A leucine on a strand of the PRC-barrel domain-containing protein from Methanobacterium lies where all three binding loops (CDRs) of the starting nanobody meet this target. Every structure and outcome described here comes from computation, and none has been checked by experiment.

Target sequence: MKVSDFIGMKVIDSEAREVGKVEDLAVTIKECLVEQIFIATGSTLSKKYFAVKEEDIAAIGDYVQLKFNGEALENKIKVDKLDDLAPKESRFKNLEGKVVLAKEGVEIGKIQDMAIDPEGCLIHNVIISMGGTFNRKQFLISSDDIAEIGDYMILKLSKEQIEQMAVD

Starting nanobody: QLQLQESGPGLVKPSETLSLTCTVSGGSISGSTLTWSWIRQPPGKGLEWIGHIYSLGRTNYNPSLKNRVTISVDTSKNQFSLKLSSVTAADTAVYYCAREDVLRSGSRSRGQGTLVTVSS

In silico complex, binder last:
């Protein structure tokens, strides 16, 4: 499942009552982990956020179903800002658009999306976009392809290897 | 129509290597964004992703299994395979092969699954 398809999914409790929507994820790309899933609840004018982990999820289909009910949800810590739950650098919405370099230090693209197993809390691939608006290509990497992640993502792959892997 | 079919021994002894083959029909093992995956479901548990391979041979494995897993592809036979070494009773599961387009939601095609039991 792509993260872009997972964000915005409706969330229900164990009694099939609507709780909110998937807002964002905290990830550790080099460890292939989805660390937490952030749920937005409440109204557009009074949004609050809480975090769930793998152990809190009963099933994922058309909805994300949690294992707990509304009484348990009332006891969960809710915050007004995601910054109180996780650092910005760990959150998918702040990783999207991060510049990606080949091993030669050459810019080749940006993080576009991730393919995940949200029930298993795993990252399968990082999806990289390259090229311009009218000539965009994509390629897929795993954690083994990553040399370092900081202000940039540096790959172990050469520009030539990446160009051979890219799809129109 | 695309079909995936798992084949291999249903019984494997502890410490041996579990070996399965997925035969693909109604389509070819090709495409740079298609993943050819192995997934398992232990009794009474959820699905666990084992790993996947691209048609050109690049692999990605579940970190918890990585040291014991090999996935390979034979495009001439339109097959891909799983080897899981040093098995224990914890590796008893229904094993599925699957295809998914990473760039297209809802593209997963999955086989019927095959039970593999690890027992003396």

With each chain numbered sequentially, that leucine is target L140, touched by the binder's T33 in CDR1, Y54 in CDR2 and V102 in CDR3. Around it, binder L103 rests against target I127 and Q138, N60 hydrogen-bonds to the backbone of target H124, and R58 and K66 form salt bridges with target D145 and D144, respectively. Each variant is built on the best design so far, the current lead, and compared with it.

The first variant is T33→S/T35→L, in CDR1. T33 touches target L140 and V167, while T35 has no steady partner. Predicted affinity increases, and this becomes the current lead. S33 keeps only the V167 contact, L35 grazes target N125 and L140, and binder H52 now engages target H124 and N125, although a hydrogen bond to target D5 is lost. The benefit may be indirect, and neither swap can be credited alone.

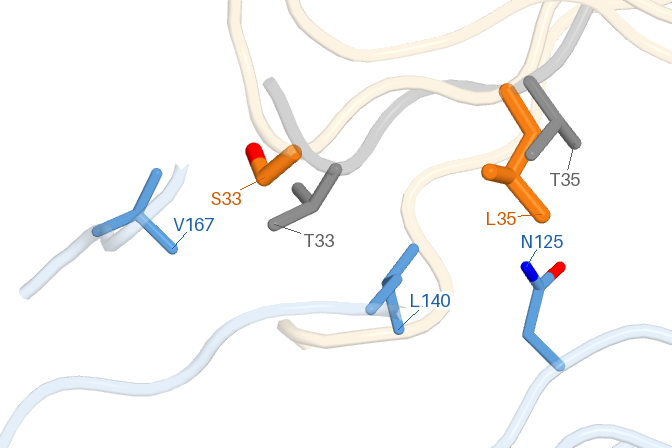
T33→S/T35→L near target N125, L140 and V167, with old side chains gray, new ones orange and target residues blue. Here and below, any dashes link polar atoms that lie close in one sampled model; a bond that most other predictions lack is treated as absent in the text.

Y54→H changes the CDR2 tyrosine lying against target L140. The calculation disfavors it. H54 makes no lasting contact, probably because its smaller, more polar ring covers the leucine poorly.

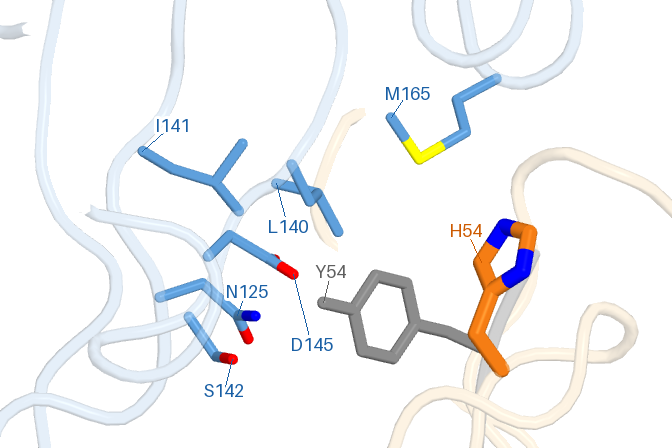
Y54→H beside target N125, L140 and S142.

Also in CDR2, L56→F/N60→D replaces a leucine that brushes target Q164 and an asparagine that bonds to the target's H124 backbone and touches S142. Predicted affinity decreases sharply. No reliable pose emerges, so there are no new contacts to inspect. Aspartate cannot donate a hydrogen bond as asparagine can, and it brings negative charge near target D145, but the bulkier phenylalanine could also be responsible.

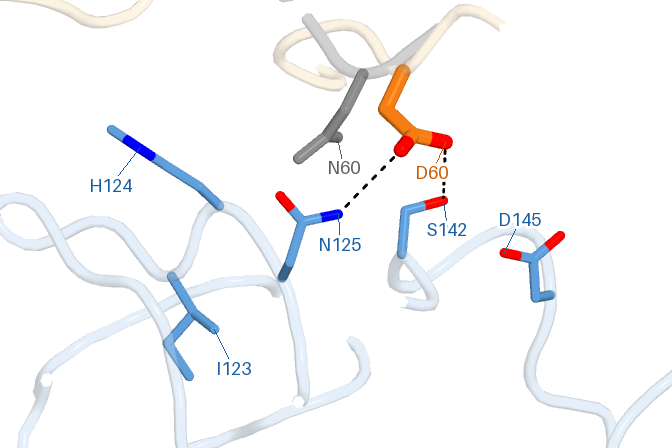
N60→D among target H124, N125, S142 and D145.

In CDR3, L103→M alters a residue nestled against target I127, Q138 and L140. The swap is expected to hurt. Methionine keeps the first two partners but loses L140, suggesting that branched leucine fits this patch better than a flexible, unbranched chain.

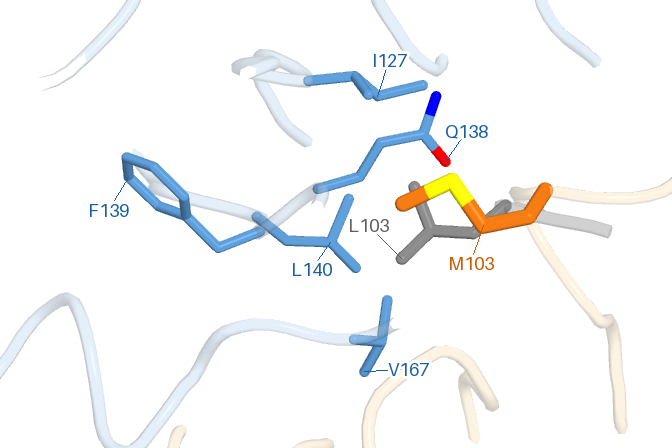
L103→M with target I127, Q138 and L140.

L56→G removes the side chain that skims target Q164. Predicted affinity is essentially unchanged, and the current lead stays. Glycine has no steady partner, and a few contacts shift elsewhere. The leucine apparently contributes little.

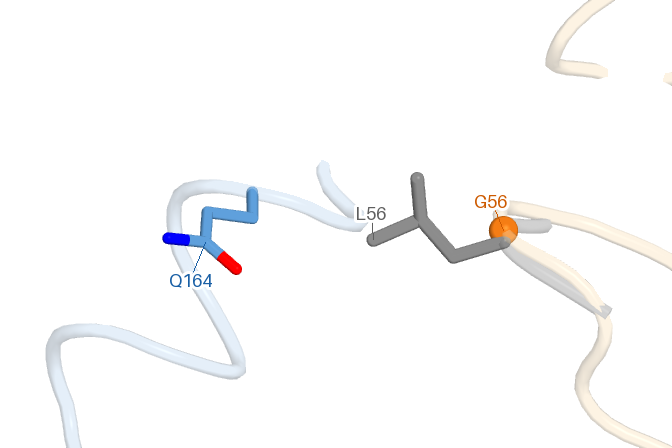
L56→G next to target Q164.

L35→T/S55→Y restores threonine where leucine grazes target N125 and L140, and enlarges a CDR2 serine that only just reaches target M165. The calculation shows no real preference, so neither swap is kept. Y55 bonds to the target's Q164 backbone and lies against Q164 and M165, while T35 brushes only target N125. The swaps may offset each other, or both may matter little.

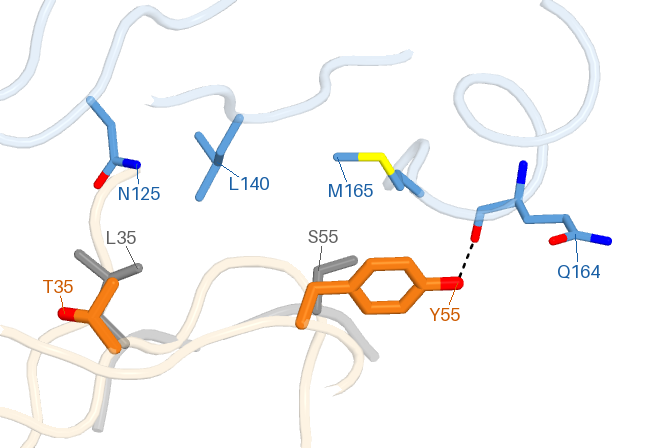
L35→T/S55→Y with target N125, L140, Q164 and M165.

L35→P replaces the same leucine, with its light hold on target N125 and L140. It is strongly disfavored, and the complex can no longer be modelled with confidence. Proline restricts the backbone and lacks an amide hydrogen, so it may distort the end of CDR1 in a way that leucine and threonine do not.

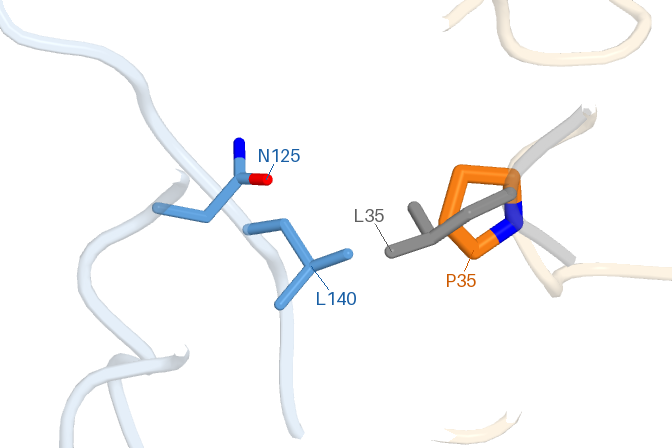
L35→P laid onto the earlier design's pose, near target N125 and L140.

Y54→M/L103→R changes two residues that touch target L140, the second also meeting I127 and Q138. Predicted affinity decreases. M54 lies against target S142 instead, and R103 turns to target V167 and D168, bonding to the latter's backbone. Leaving the hydrophobic patch plausibly costs more than these contacts return, though each swap's share is unknown.

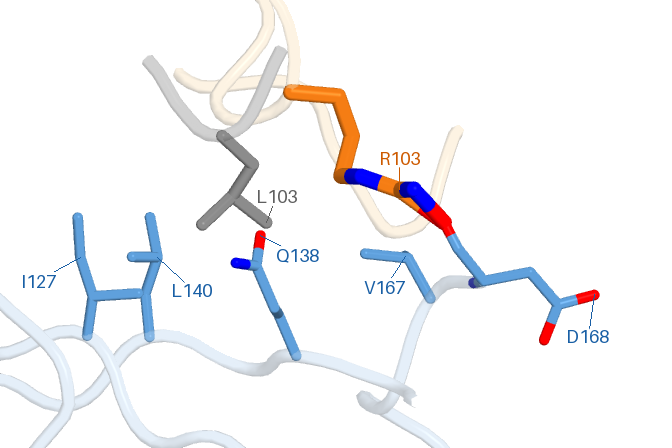
L103→R with target I127, Q138, L140, V167 and D168.

Y54→W/S55→Y enlarges two neighbors, one resting on target L140 and the other glancing off M165. This pair is expected to hurt. Yet W54 touches target L140, I141 and S142, and Y55 again engages target Q164 and M165, so the contacts do not explain the result. Since Y55 was tolerated in another pairing, tryptophan is the likelier cause.

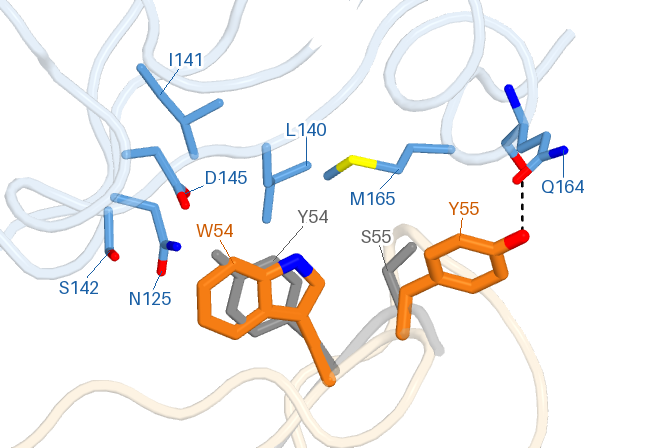
Y54→W/S55→Y beside target L140, I141, S142, Q164 and M165.

R104→S shortens a CDR3 arginine in marginal contact with target V167 and D168. Predicted affinity holds level, and the swap is not carried forward. S104 has no stable contact, while binder V102 picks up target K2. Despite the nearby acid, the arginine's charge seems dispensable.

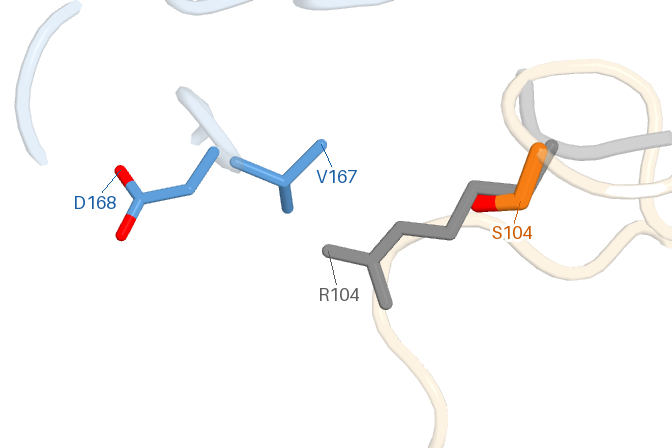
R104→S near target V167 and D168.

L56→T/R104→W changes two peripheral residues, the leucine brushing target Q164 and the arginine brushing target V167 and D168. The calculation disfavors it heavily and finds no dependable pose. Both positions have tolerated smaller residues, so lost contacts are an unlikely cause. Tryptophan's bulk or threonine's branching near the backbone might disturb a loop.

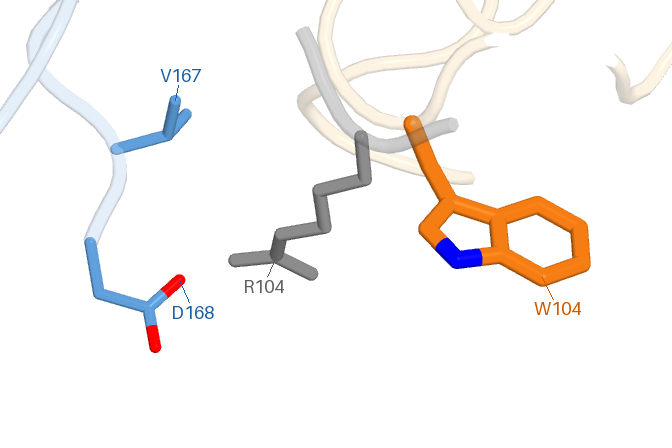
R104→W near target V167 and D168.

Back in CDR1, S32→K lengthens a serine that lightly touches target M165, A166 and V167. The swap is favored by the calculation and joins the current lead. K32 hydrogen-bonds to the backbone of target Q164 and lies along V167, which binder L103 now also touches. Lysine seems suited to this end of the target, offering a hydrocarbon stem for the valine and an amine for a backbone carbonyl.

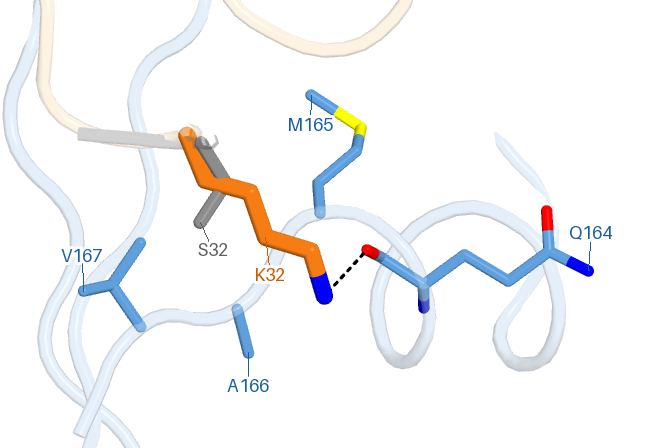
S32→K alongside target Q164, M165, A166 and V167.

G57→D/N60→S alters a CDR2 glycine with no steady partner and the asparagine that meets the target's H124 backbone and S142. Predicted affinity increases, and both swaps enter the current lead. D57 makes no steady contact either, while S60 keeps the H124 bond and releases S142, which now bonds to the backbone of binder T59. Framework N62 and P63 gain target L122 and C32, respectively, as L56 loses contact with target Q164 and M165. The smaller serine may let this stretch settle closer, or aspartate may restrain the loop.

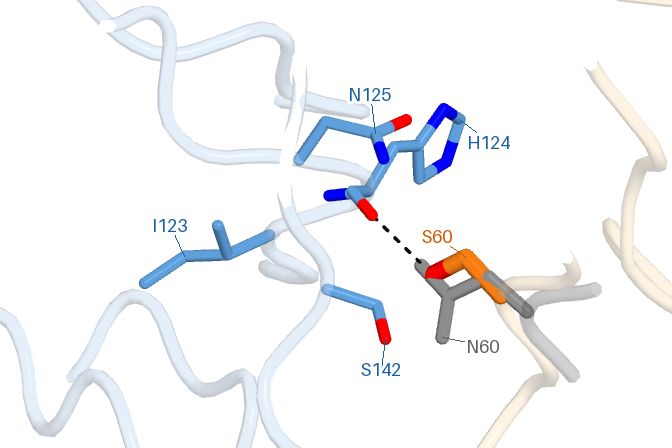
N60→S with target H124, N125 and S142.

S55→Y is now made alone, at a serine that has no steady contact in the current lead. It is expected neither to help nor to hurt, and serine stays. Y55 lies against target L140 and M165 and bonds to both their backbones, but the bond from binder T59 to target S142 disappears. The gains and the loss may cancel.

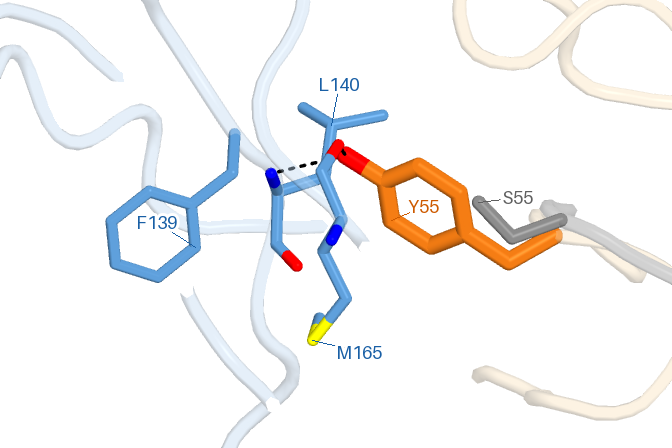
S55→Y beside target F139, L140 and M165.

K32→Y/Y54→W replaces two hydrogen-bonding residues. K32 bonds to the target's Q164 backbone and touches V167, and Y54, still on target L140, here bonds to target N125 and the S142 backbone. Predicted affinity decreases greatly. Y32 keeps V167 and W54 touches target N125, L140 and I141, but all three hydrogen bonds vanish, as does that of binder T59. Extra aromatic surface apparently cannot replace them, though the two swaps' effects cannot be separated.

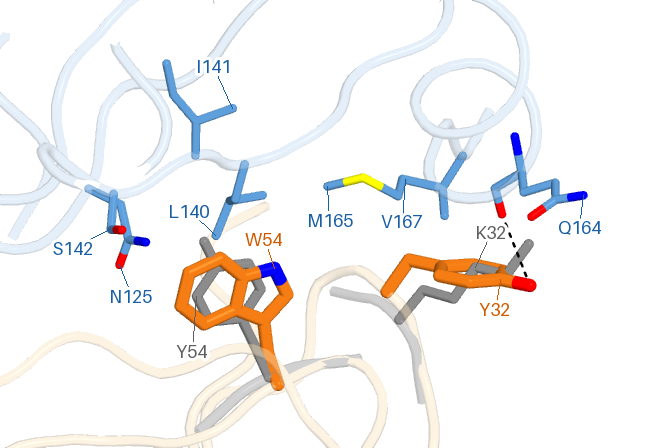
K32→Y/Y54→W with target N125, L140, S142, Q164 and V167.

The best design overall carries S32→K/T33→S/T35→L/G57→D/N60→S. The calculation favors it far above the start, with moderate confidence in its modelled interface.

Final nanobody: QLQLQESGPGLVKPSETLSLTCTVSGGSISGKSLLWSWIRQPPGKGLEWIGHIYSLDRTSYNPSLKNRVTISVDTSKNQFSLKLSSVTAADTAVYYCAREDVLRSGSRSRGQGTLVTVSS

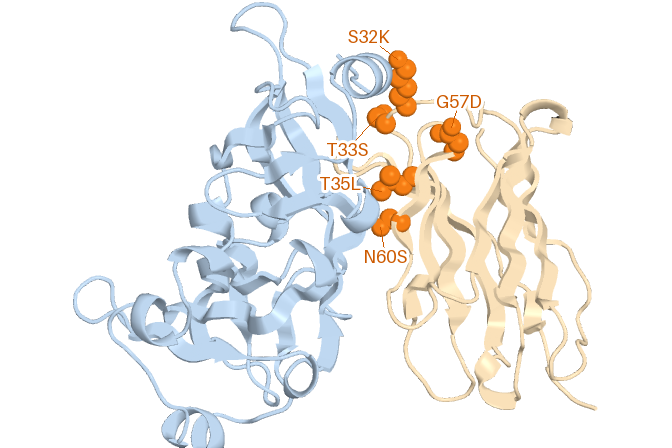
The whole final complex, with the target pale blue, the binder pale orange and side chains that differ from the start as orange spheres.

The predictions favor a binder that covers the hydrophobic patch at target L140 and I127 and surrounds it with hydrogen bonds, many to the target's backbone. On the binder, that means tyrosine at 54 for both ring and hydroxyl, leucine at 103 beside V102, and lysine at 32 to reach target Q164 and V167. A small hydrogen-bonding serine at 60 is favored together with D57, as is S33 together with L35. Binder W49 and H52 against target H124, and the positive R58 and K66 opposite target D145 and D144, complete the modelled interface, although they, like V102, were never varied.

The calculation argues against proline at binder position 35, against the replacements tried for Y54 and L103, and against the pairs L56→F/N60→D and L56→T/R104→W. Positions 56 and 104 can each be trimmed with little predicted effect, and tyrosine at 55 adds contacts without a predicted gain. On this target, side chains whose size and hydrogen bonding match the local surface appear to be favored over those that simply touch more of it.